# A nanobody against the helix and strand of archemetzincin

A helical tyrosine stood out at this site on archemetzincin, from a Thermoprotei archaeon, because the starting nanobody touched it with all three of its binding loops, CDR1, CDR2 and CDR3. The site also took in a short strand and loops rich in aromatic and charged side chains.

Target sequence: MKYIRSNVMKSIEVSIEISEKIFQLRNEFLNKSRNQYLAEPIFYSLGKIINGYDRVLGIADIDAYSYGYNFIFGIAGYRIALVFLKRLRPEFWGEEHDKHKFLKRILKECLHELGHTFGLRHCRNPRCVMKFSNTIMDTDFKRAAFCINCSRRLEVSGIKVYSKIV

Starting nanobody: QVQLQESGGGLVQAGGSLRLSCAASGTLSSFAFVGWYRQAPGKERELVASIYRNLAPDYADSVKGRFTISRDNAKNTVYLQMNSLKPEDTAVYYCAVARGSESGDRLIYEYWGQGTQVTVSS

The predicted pose of the binder on its target:
């Protein structure tokens, strides 16, 4: 968590407070036939705890999906973002343990979903963190940085961007 | 397009009850999510009650046991029954609906009403 907080704050000008509050998942959110959690009800439940903050970023060590998708790495609305860790682990894909690769993937997904909460849509630039990831390889290919166009949109919204790609 | 209009707010003494209504101009049954939010002065909006598809209603801890959300798809109306009201329930109450993730972006987009004031005096 400290790594993610630090690197988000290096990329964009925001204040981050880490909450130690543990959010309990309801069994009804688990689709047993898929062995996956449905993301939307988890997302909405975070609306109950957003008071006092501009945005909430939830991080859950689960495998999740949304309707129409076999899985997702995250989901977002205007003030709430969720990142799901299970498929970001190298071990999930049969690779060896690699904490550095895992943390970089988490950072990219956190920046991506936070970008949505600031109004960004998906980007066509495959190196931009706002590029939609169909697979984990797409996540590995893009950088933990916003392209110049996405950075300009963040700055119009009042968010200063310190780290950009061209 | 959907438009939402809340009604039923007002001034009530602590311990009293109010029933909020939210009339939708579109087809309410097409929305997976319906919810009631509130915003007290100087605070951010918070979710107080919601229904997602056919799951059991979800409530903020501060209102659990006192508030009841319901939806009537035939009347295109969402309700919030508020019992045992407290001064800390004073806020503007908003109804909101969402279809789920938008195609392509997987972004949750909520449609909001204009809000109705609830004031609970001690």
């Amino acid at each position: 968590m400290k790594y993610i907080r630090s690197n988000v704050m290096k990329s964009i000008e925001v204040s981050i407070e880490i909450s130690e509050k543990i959010f309990q998942l309801r069994n009804e959110f688990l689709n047993k036939s898929r062995n996956q959690y449905l993301a939307e009800p988890i997302f909405y439940s975070l609306g109950k705890i957003i008071n006092g903050y501009d945005r909430v970023l939830g991080i859950a060590d689960i495998d999740a999906y949304s309707y129409g998708y076999n899985f997702i790495f995250g989901i977002a609305g205007y003030r709430i973002a969720l990142v799901f860790l299970k498929r970001l682990r190298p071990e999930f894909w049969g690779e060896e343990h690699d904490k550095h690769k895992f943390l970089k993937r988490i950072l990219k997904e956190c920046l991506h979903e936070l970008g949505h909460t600031f109004g960004l849509r998906h980007c066509r630039n495959p190196r931009c963190v706002m590029k939609f990831s169909n697979t984990i390889m797409d996540t590995d290919f893009k950088r933990a940085a916003f392209c110049i166009n996405c950075s300009r949109r963040l700055e119009v919204s009042g968010i200063k961007v310190y780290s950009k790609i061209v | 397009q959907v438009q939402l209009q809340e009604s039923g707010g007002g001034l009530v003494q602590a311990g009293g009850s109010l029933r909020l209504s939210c009339a939708a101009s579109g087809t309410l049954s097409s929305f997976a999510f319906v919810g009631w939010y509130r915003q007290a002065p100087g605070k951010e909006r918070e979710l107080v009650a919601s229904i997602y598809r056919n799951l059991a209603p979800d409530y903020a801890d501060s209102v659990k046991g006192r508030f009841t959300i319901s939806r009537d798809n035939a009347k295109n109306t969402v309700y919030l029954q508020m019992n045992s009201l407290k001064p800390e329930d004073t806020a503007v109450y908003y109804c909101a609906v969402a279809r789920g993730s938008e195609s392509g972006d997987r972004l949750i987009y909520e449609y909001w009403g204009q809000g109705t004031q609830v004031t609970v005096s001690s």

Residues are numbered sequentially along each chain, without an antibody numbering scheme, which makes that tyrosine target Y44. All structures were modelled, and every binding outcome is a prediction drawn from them, with nothing measured. In each round a script changed the parent sequence, meaning the leading design at that point, and the variant was compared with it.

## CDR2 against the target helix

Round 1 made two CDR2 changes, Y52→P and D58→F. Binder Y52 had rested against target L38, E40, P41 and Y44, while D58 had formed salt bridges with target R26 and K48 and a hydrogen bond to S45. The pair greatly worsened predicted binding, and the variant could not be placed reliably on the target. Losing a broad aromatic surface or a well-paired negative charge could each account for that.

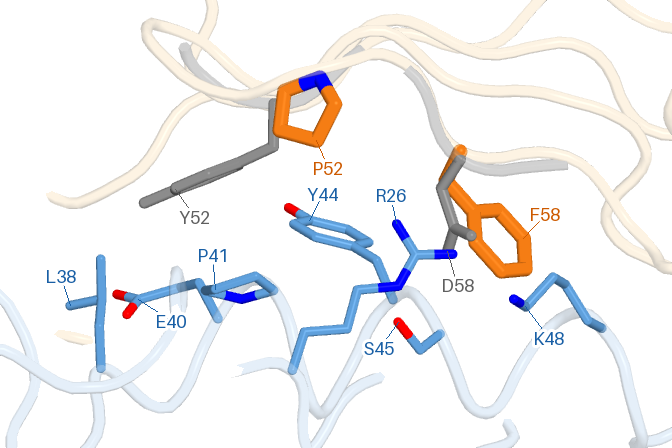
Y52→P and D58→F laid onto the parent's pose near target R26, P41, Y44 and K48, with old side chains gray, new ones orange and target residues blue. Here and below, any dashes link polar atoms that lie close in one sampled model; the text counts only contacts that most of the models share.

Round 2 tried R53→A, shortening a CDR2 arginine that had lain against target Y67. With alanine installed, the nanobody was predicted to be a far inferior binder. Its position on the target became uncertain. Arginine can lay its long chain and flat, charged tip along an aromatic ring, and a methyl group probably could not replace that contact.

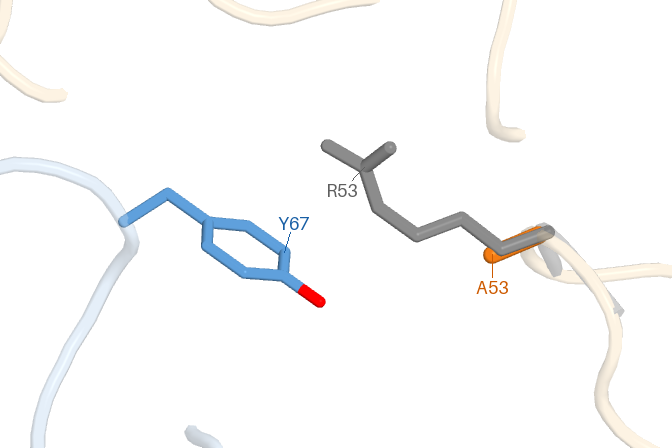
R53→A laid onto the parent's pose beside target Y67.

## The CDR3 loop and the rim of CDR2

Round 3 combined G104→S and R106→V in CDR3. The backbone of binder G104 had hydrogen-bonded to target H122, and R106 had leaned on target Y69, I72 and F132. Against the parent sequence, the prediction came out much worse, with no dependable binding geometry. Serine may have restricted a turn that glycine allowed, or the short, branched valine may have fitted poorly. Their effects could not be separated.

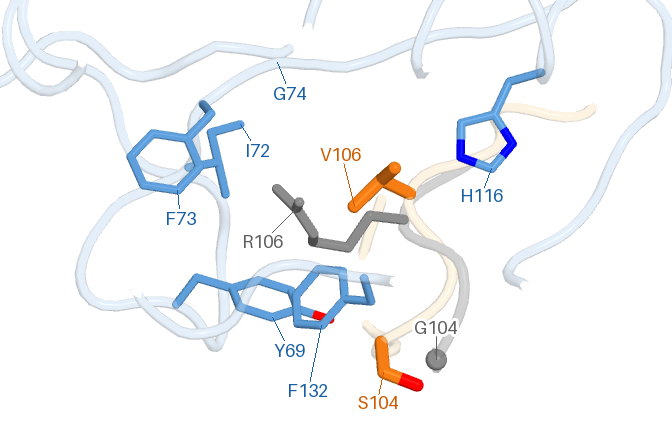
G104→S and R106→V, with target Y69, I72, H116 and F132.

Round 4 brought A56→N and Y59→E to CDR2. Binder A56 had only grazed target R26 and E28, and Y59 had brushed K48. Predicted binding after these changes was far weaker, and the model offered no trustworthy complex. Such light contacts did not explain so large a loss, though an effect on the loop's own shape was possible.

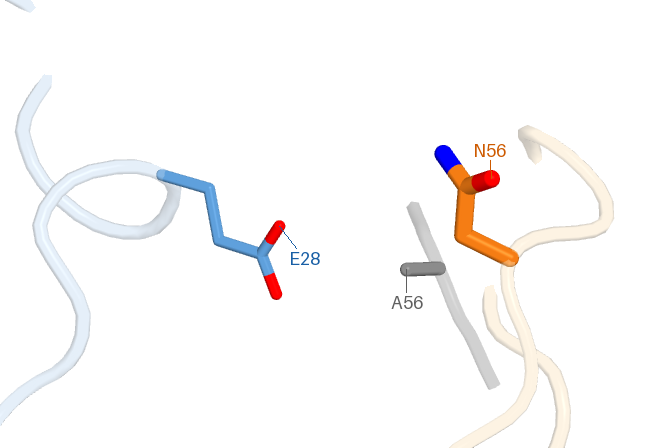
A56→N laid onto the parent's pose near target E28.

Round 5 tested R106→L alone, at the CDR3 position facing target Y69, I72 and F132. The variant's computed binding trailed that of the parent sequence, and its placement was unsettled. Leucine would seem suited to those hydrophobic neighbours, but in this version of the loop it may have been unable to make up for arginine's reach or charge.

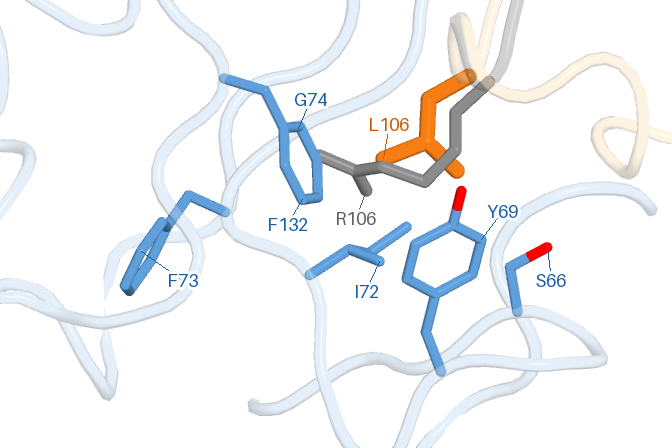
R106→L, with target Y69, I72, G74 and F132.

Round 6 paired Y52→F with R106→H. The first removed the hydroxyl from the binder ring beside target L38, E40, P41 and Y44, and the second replaced the arginine beside Y69, I72 and F132. Together they worsened predicted binding and left no reliable model of the complex. Histidine's shorter reach was a plausible cause, but a role for the tyrosine hydroxyl could not be excluded.

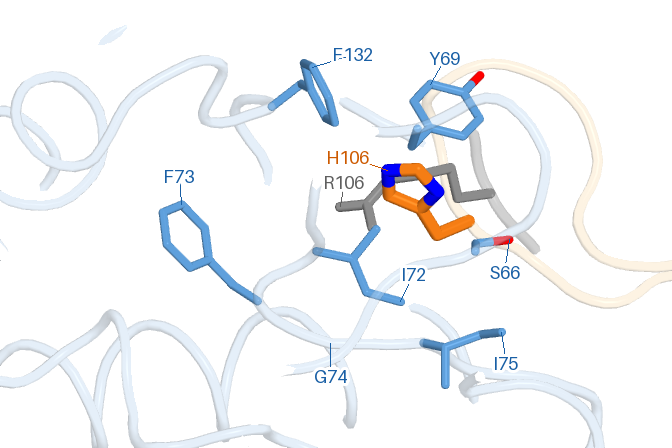
R106→H, with target Y69, I72, I75 and F132.

Round 7 introduced L107→R and Y109→E in CDR3. Binder L107 had sat against target A76 and H116, whereas Y109 had no lasting contact. With both installed, the nanobody was predicted to be a roughly equivalent binder.

R107 kept H116 and reached target G77 and Y78 in place of A76, while E109 made no lasting contact either. Framework E44 of the binder picked up target G52, but binder G104 and D105 lost their hydrogen bonds to H122. The gains and losses may have cancelled, and the parent sequence was retained.

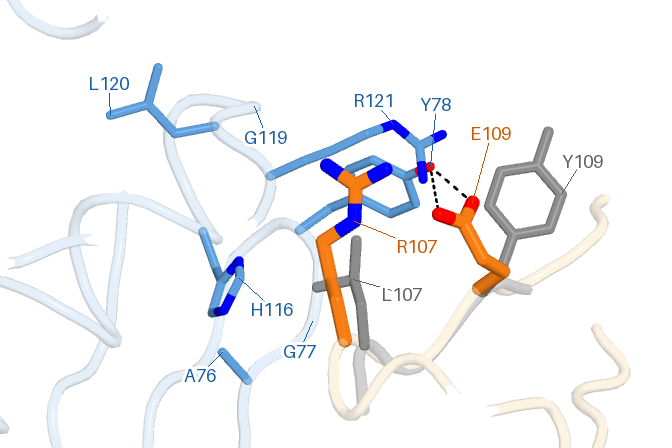
L107→R and Y109→E, with target A76, G77, Y78 and H116.

## The flanking positions in CDR1, CDR2 and CDR3

Round 8 joined Y59→D in CDR2 with D105→L in CDR3. Binder Y59 had been in faint contact with target K48, and D105 had made a salt bridge to R121 and a hydrogen bond to H122. The computed comparison with the parent sequence was much worse, and no credible docking emerged. Leucine could make neither polar interaction, but that did not establish a need for them, since replacing the ring at 59 with an acid may have done the damage.

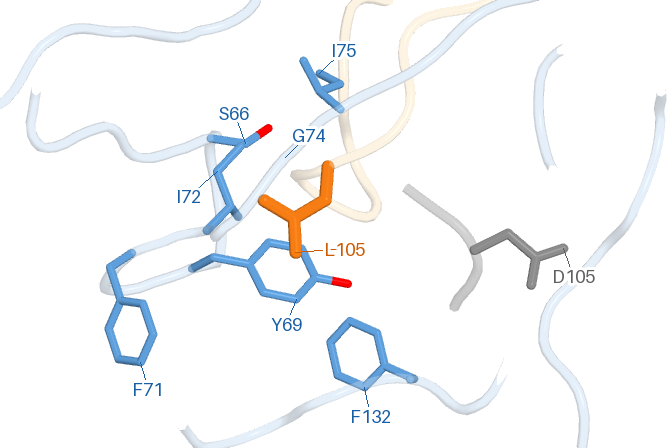
D105→L laid onto the parent's pose, with target Y69, F71, I72 and F132.

Round 9 made F33→G in CDR1 and Y59→F in CDR2. Binder F33 had pressed against target Y44, while Y59 had just reached K48. Binding afterwards was predicted to be far weaker, with the nanobody's position in doubt. Removing a whole ring beside Y44 seemed the likelier cause, although neither change was tested alone.

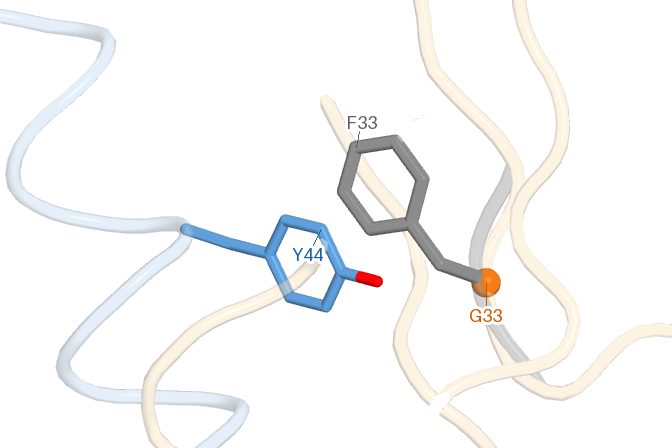
F33→G laid onto the parent's pose beside target Y44.

## CDR3 along the target strand

Round 10 tested L107→Y, replacing the binder leucine next to target A76 and H116. The variant's predicted binding surpassed that of the parent sequence.

Y107 kept both neighbours, added target G77 and hydrogen-bonded to the backbone of Y78, although the bond from binder G104 to H122 disappeared. The flat ring probably covered more of the strand, whose small alanine and glycine left room for it, while the hydroxyl found a polar partner. This variant became the parent sequence.

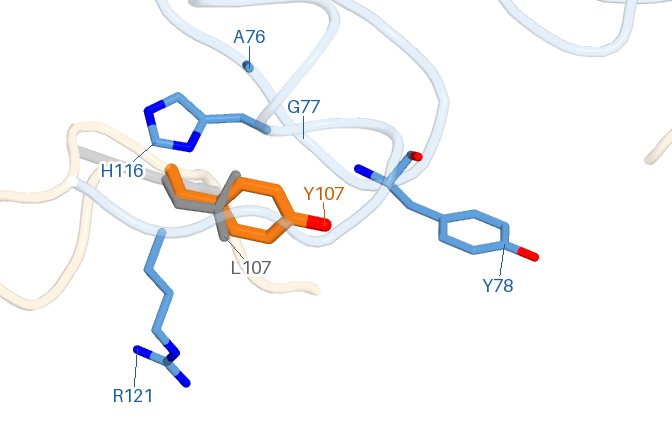
L107→Y, with target A76, G77, Y78 and H116.

Round 11 combined D105→R and E110→F. Binder D105 had paired with target R121 and both touched and hydrogen-bonded to H122, whereas E110 had only skimmed Y44. These changes improved predicted binding.

F110 settled among target F43, Y44 and Y78, and R105 held no persistent contact. In the binder framework, W112 came against target Y78 and R45 gained a backbone hydrogen bond to R79, while Y107 lost its bond to Y78. Trading an acid for a hydrophobic group among aromatic rings was a plausible source of the gain, though it was not isolated. The D105 salt bridge was evidently dispensable here. Both changes passed into the parent sequence.

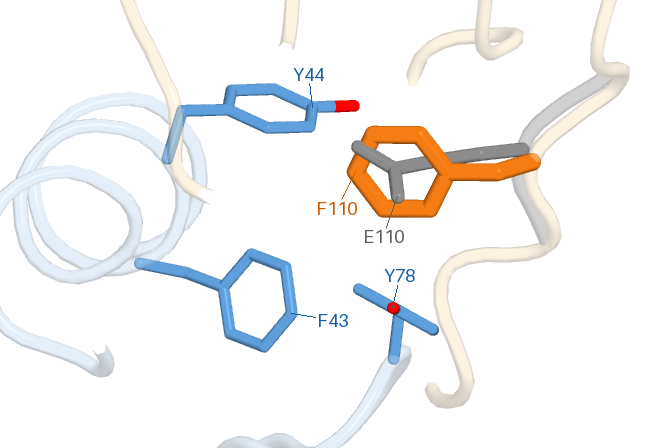
E110→F, with target F43, Y44 and Y78.

## CDR3 and CDR2 around the helix

Round 12 tried R99→S and S101→K in CDR3. Binder R99 had no regular partner on the target, but S101 had hydrogen-bonded to target E40 and S66. With these installed, the model predicted an inferior binder.

S99 only brushed target Y44, K101 found no stable partner, and binder R53 lost its contact with Y67. Lysine might have been expected to pair with E40, but it was perhaps too long for a spot where serine made short hydrogen bonds. The change at 99 may also have contributed.

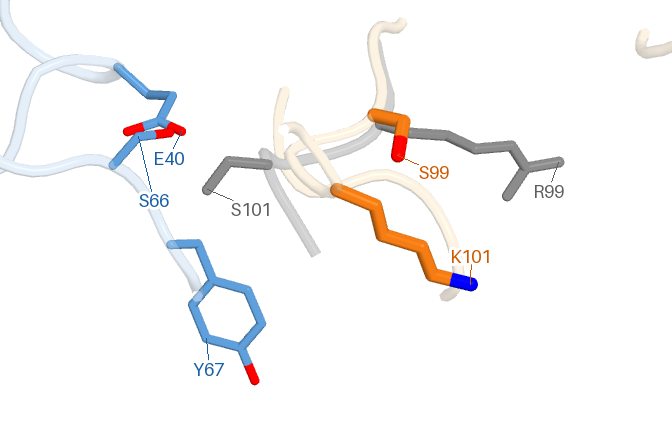
R99→S and S101→K, with target E40, S66 and Y67.

Round 13 made Y52→M and D58→L. Binder Y52 still lay against target L38, E40, P41 and Y44, and D58 touched K48 and formed a salt bridge with it. Relative to the parent sequence, predicted binding was much worse, and the complex could not be modelled with confidence. As in round 1, the ring and the acid were removed together, so either loss could have been responsible.

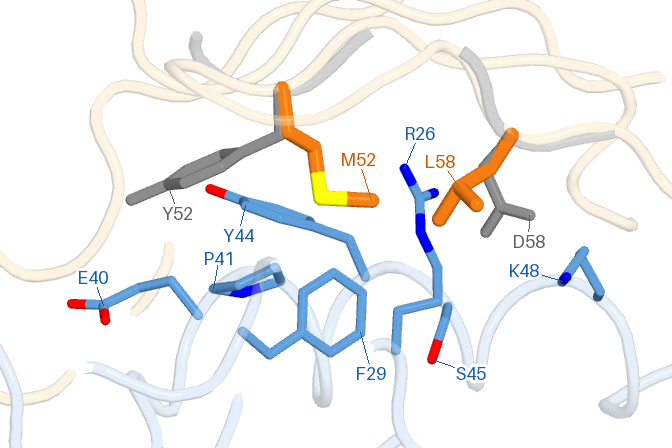
Y52→M and D58→L laid onto the parent's pose, with target R26, P41, Y44 and K48.

Round 14 tested Y52→D alone, in the same cradle of target L38, E40, P41 and Y44. Computed binding after the change was far weaker, and no convincing arrangement was found. Aspartate gave up the ring's surface and brought a negative charge near E40, both likely costs.

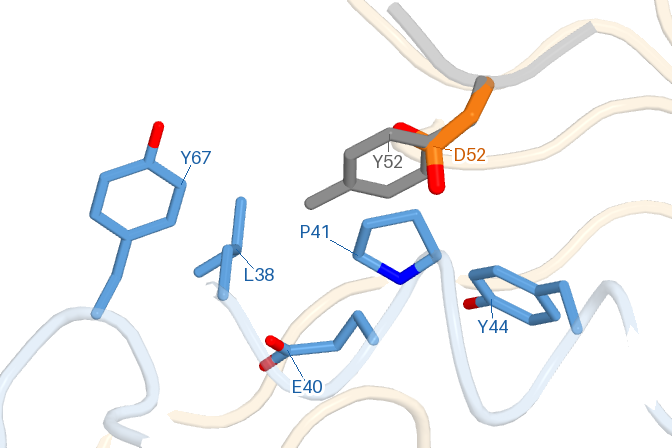
Y52→D laid onto the parent's pose, with target L38, E40, P41 and Y44.

Round 15 combined R106→L and F110→L. Binder R106 had contacted target Y69, I72 and F132, and F110 had contacted F43, Y44 and Y78. Predicted binding by this variant exceeded that of the parent sequence, and both changes were kept.

L106 retained Y69 and I72, lost F132 and gained a backbone-to-backbone hydrogen bond with target A76. L110 touched only Y78. Since R106→L had lowered predicted binding in round 5, its effect probably depended on the residues now at 105, 107 and 110, or the change at 110 outweighed it. The reshaped loop may have sat more closely along the strand.

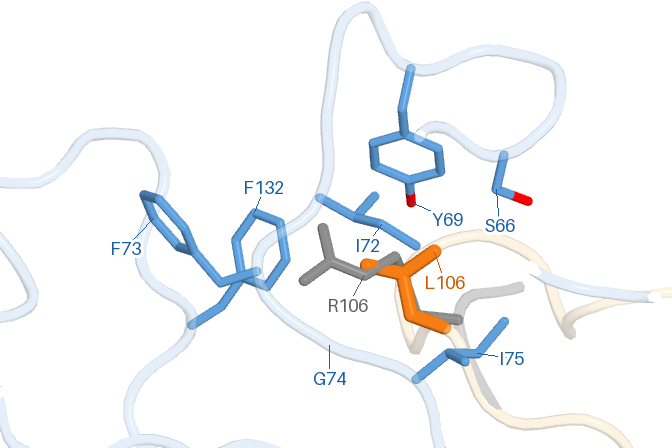
R106→L, with target Y69, I72, I75 and F132.

## The final complex

The round 15 variant was the best overall. It differed from the start by D105→R, R106→L, L107→Y and E110→L, all in CDR3. Its predicted binding was far better than that of the starting nanobody, and its interface was modelled with confidence.

Final nanobody: QVQLQESGGGLVQAGGSLRLSCAASGTLSSFAFVGWYRQAPGKERELVASIYRNLAPDYADSVKGRFTISRDNAKNTVYLQMNSLKPEDTAVYYCAVARGSESGRLYIYLYWGQGTQVTVSS

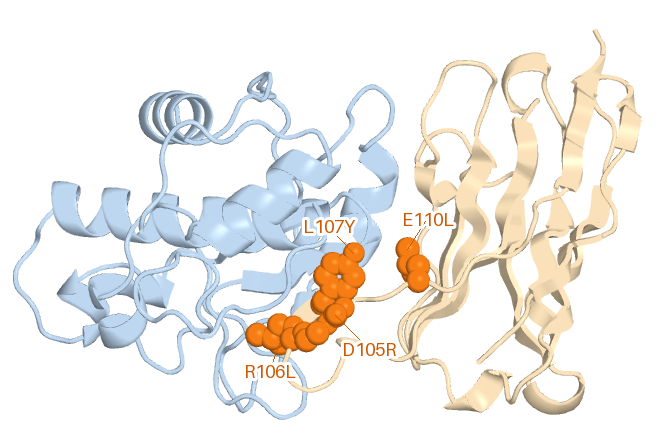
The whole final complex, with the target pale blue, the binder pale orange and side chains that differ from the start shown as orange spheres.

## What this target wants from a binder

Around target Y44, the predictions favored keeping the aromatic binder residues F33 and Y52, with R53 against target Y67. They also favored the acidic D58 near target R26 and K48 and the small, polar S101, which had bonded to E40 and S66. The evidence was clearest for Y52 and R53, which were each changed alone.

Along the target strand, the predictions favored tyrosine at binder 107, over A76, G77 and H116, and a hydrophobic residue at 110, against Y78. Binder I108, never varied, touched F43, Y44 and I75, and both it and L106 made backbone hydrogen bonds with A76. Leucine at 106 was favored only in the remodelled loop. Position 105 did not need its acid there, and the final arginine sat near the like-charged target R121 with no demonstrated benefit of its own.

The predictions argued against an acid at 52, truncation at 53, and paired changes that stripped the ring from 33 or the charge from 58. They also advised caution at Y59, which hardly met the target but whose replacement, always alongside another change, accompanied a large predicted loss each time.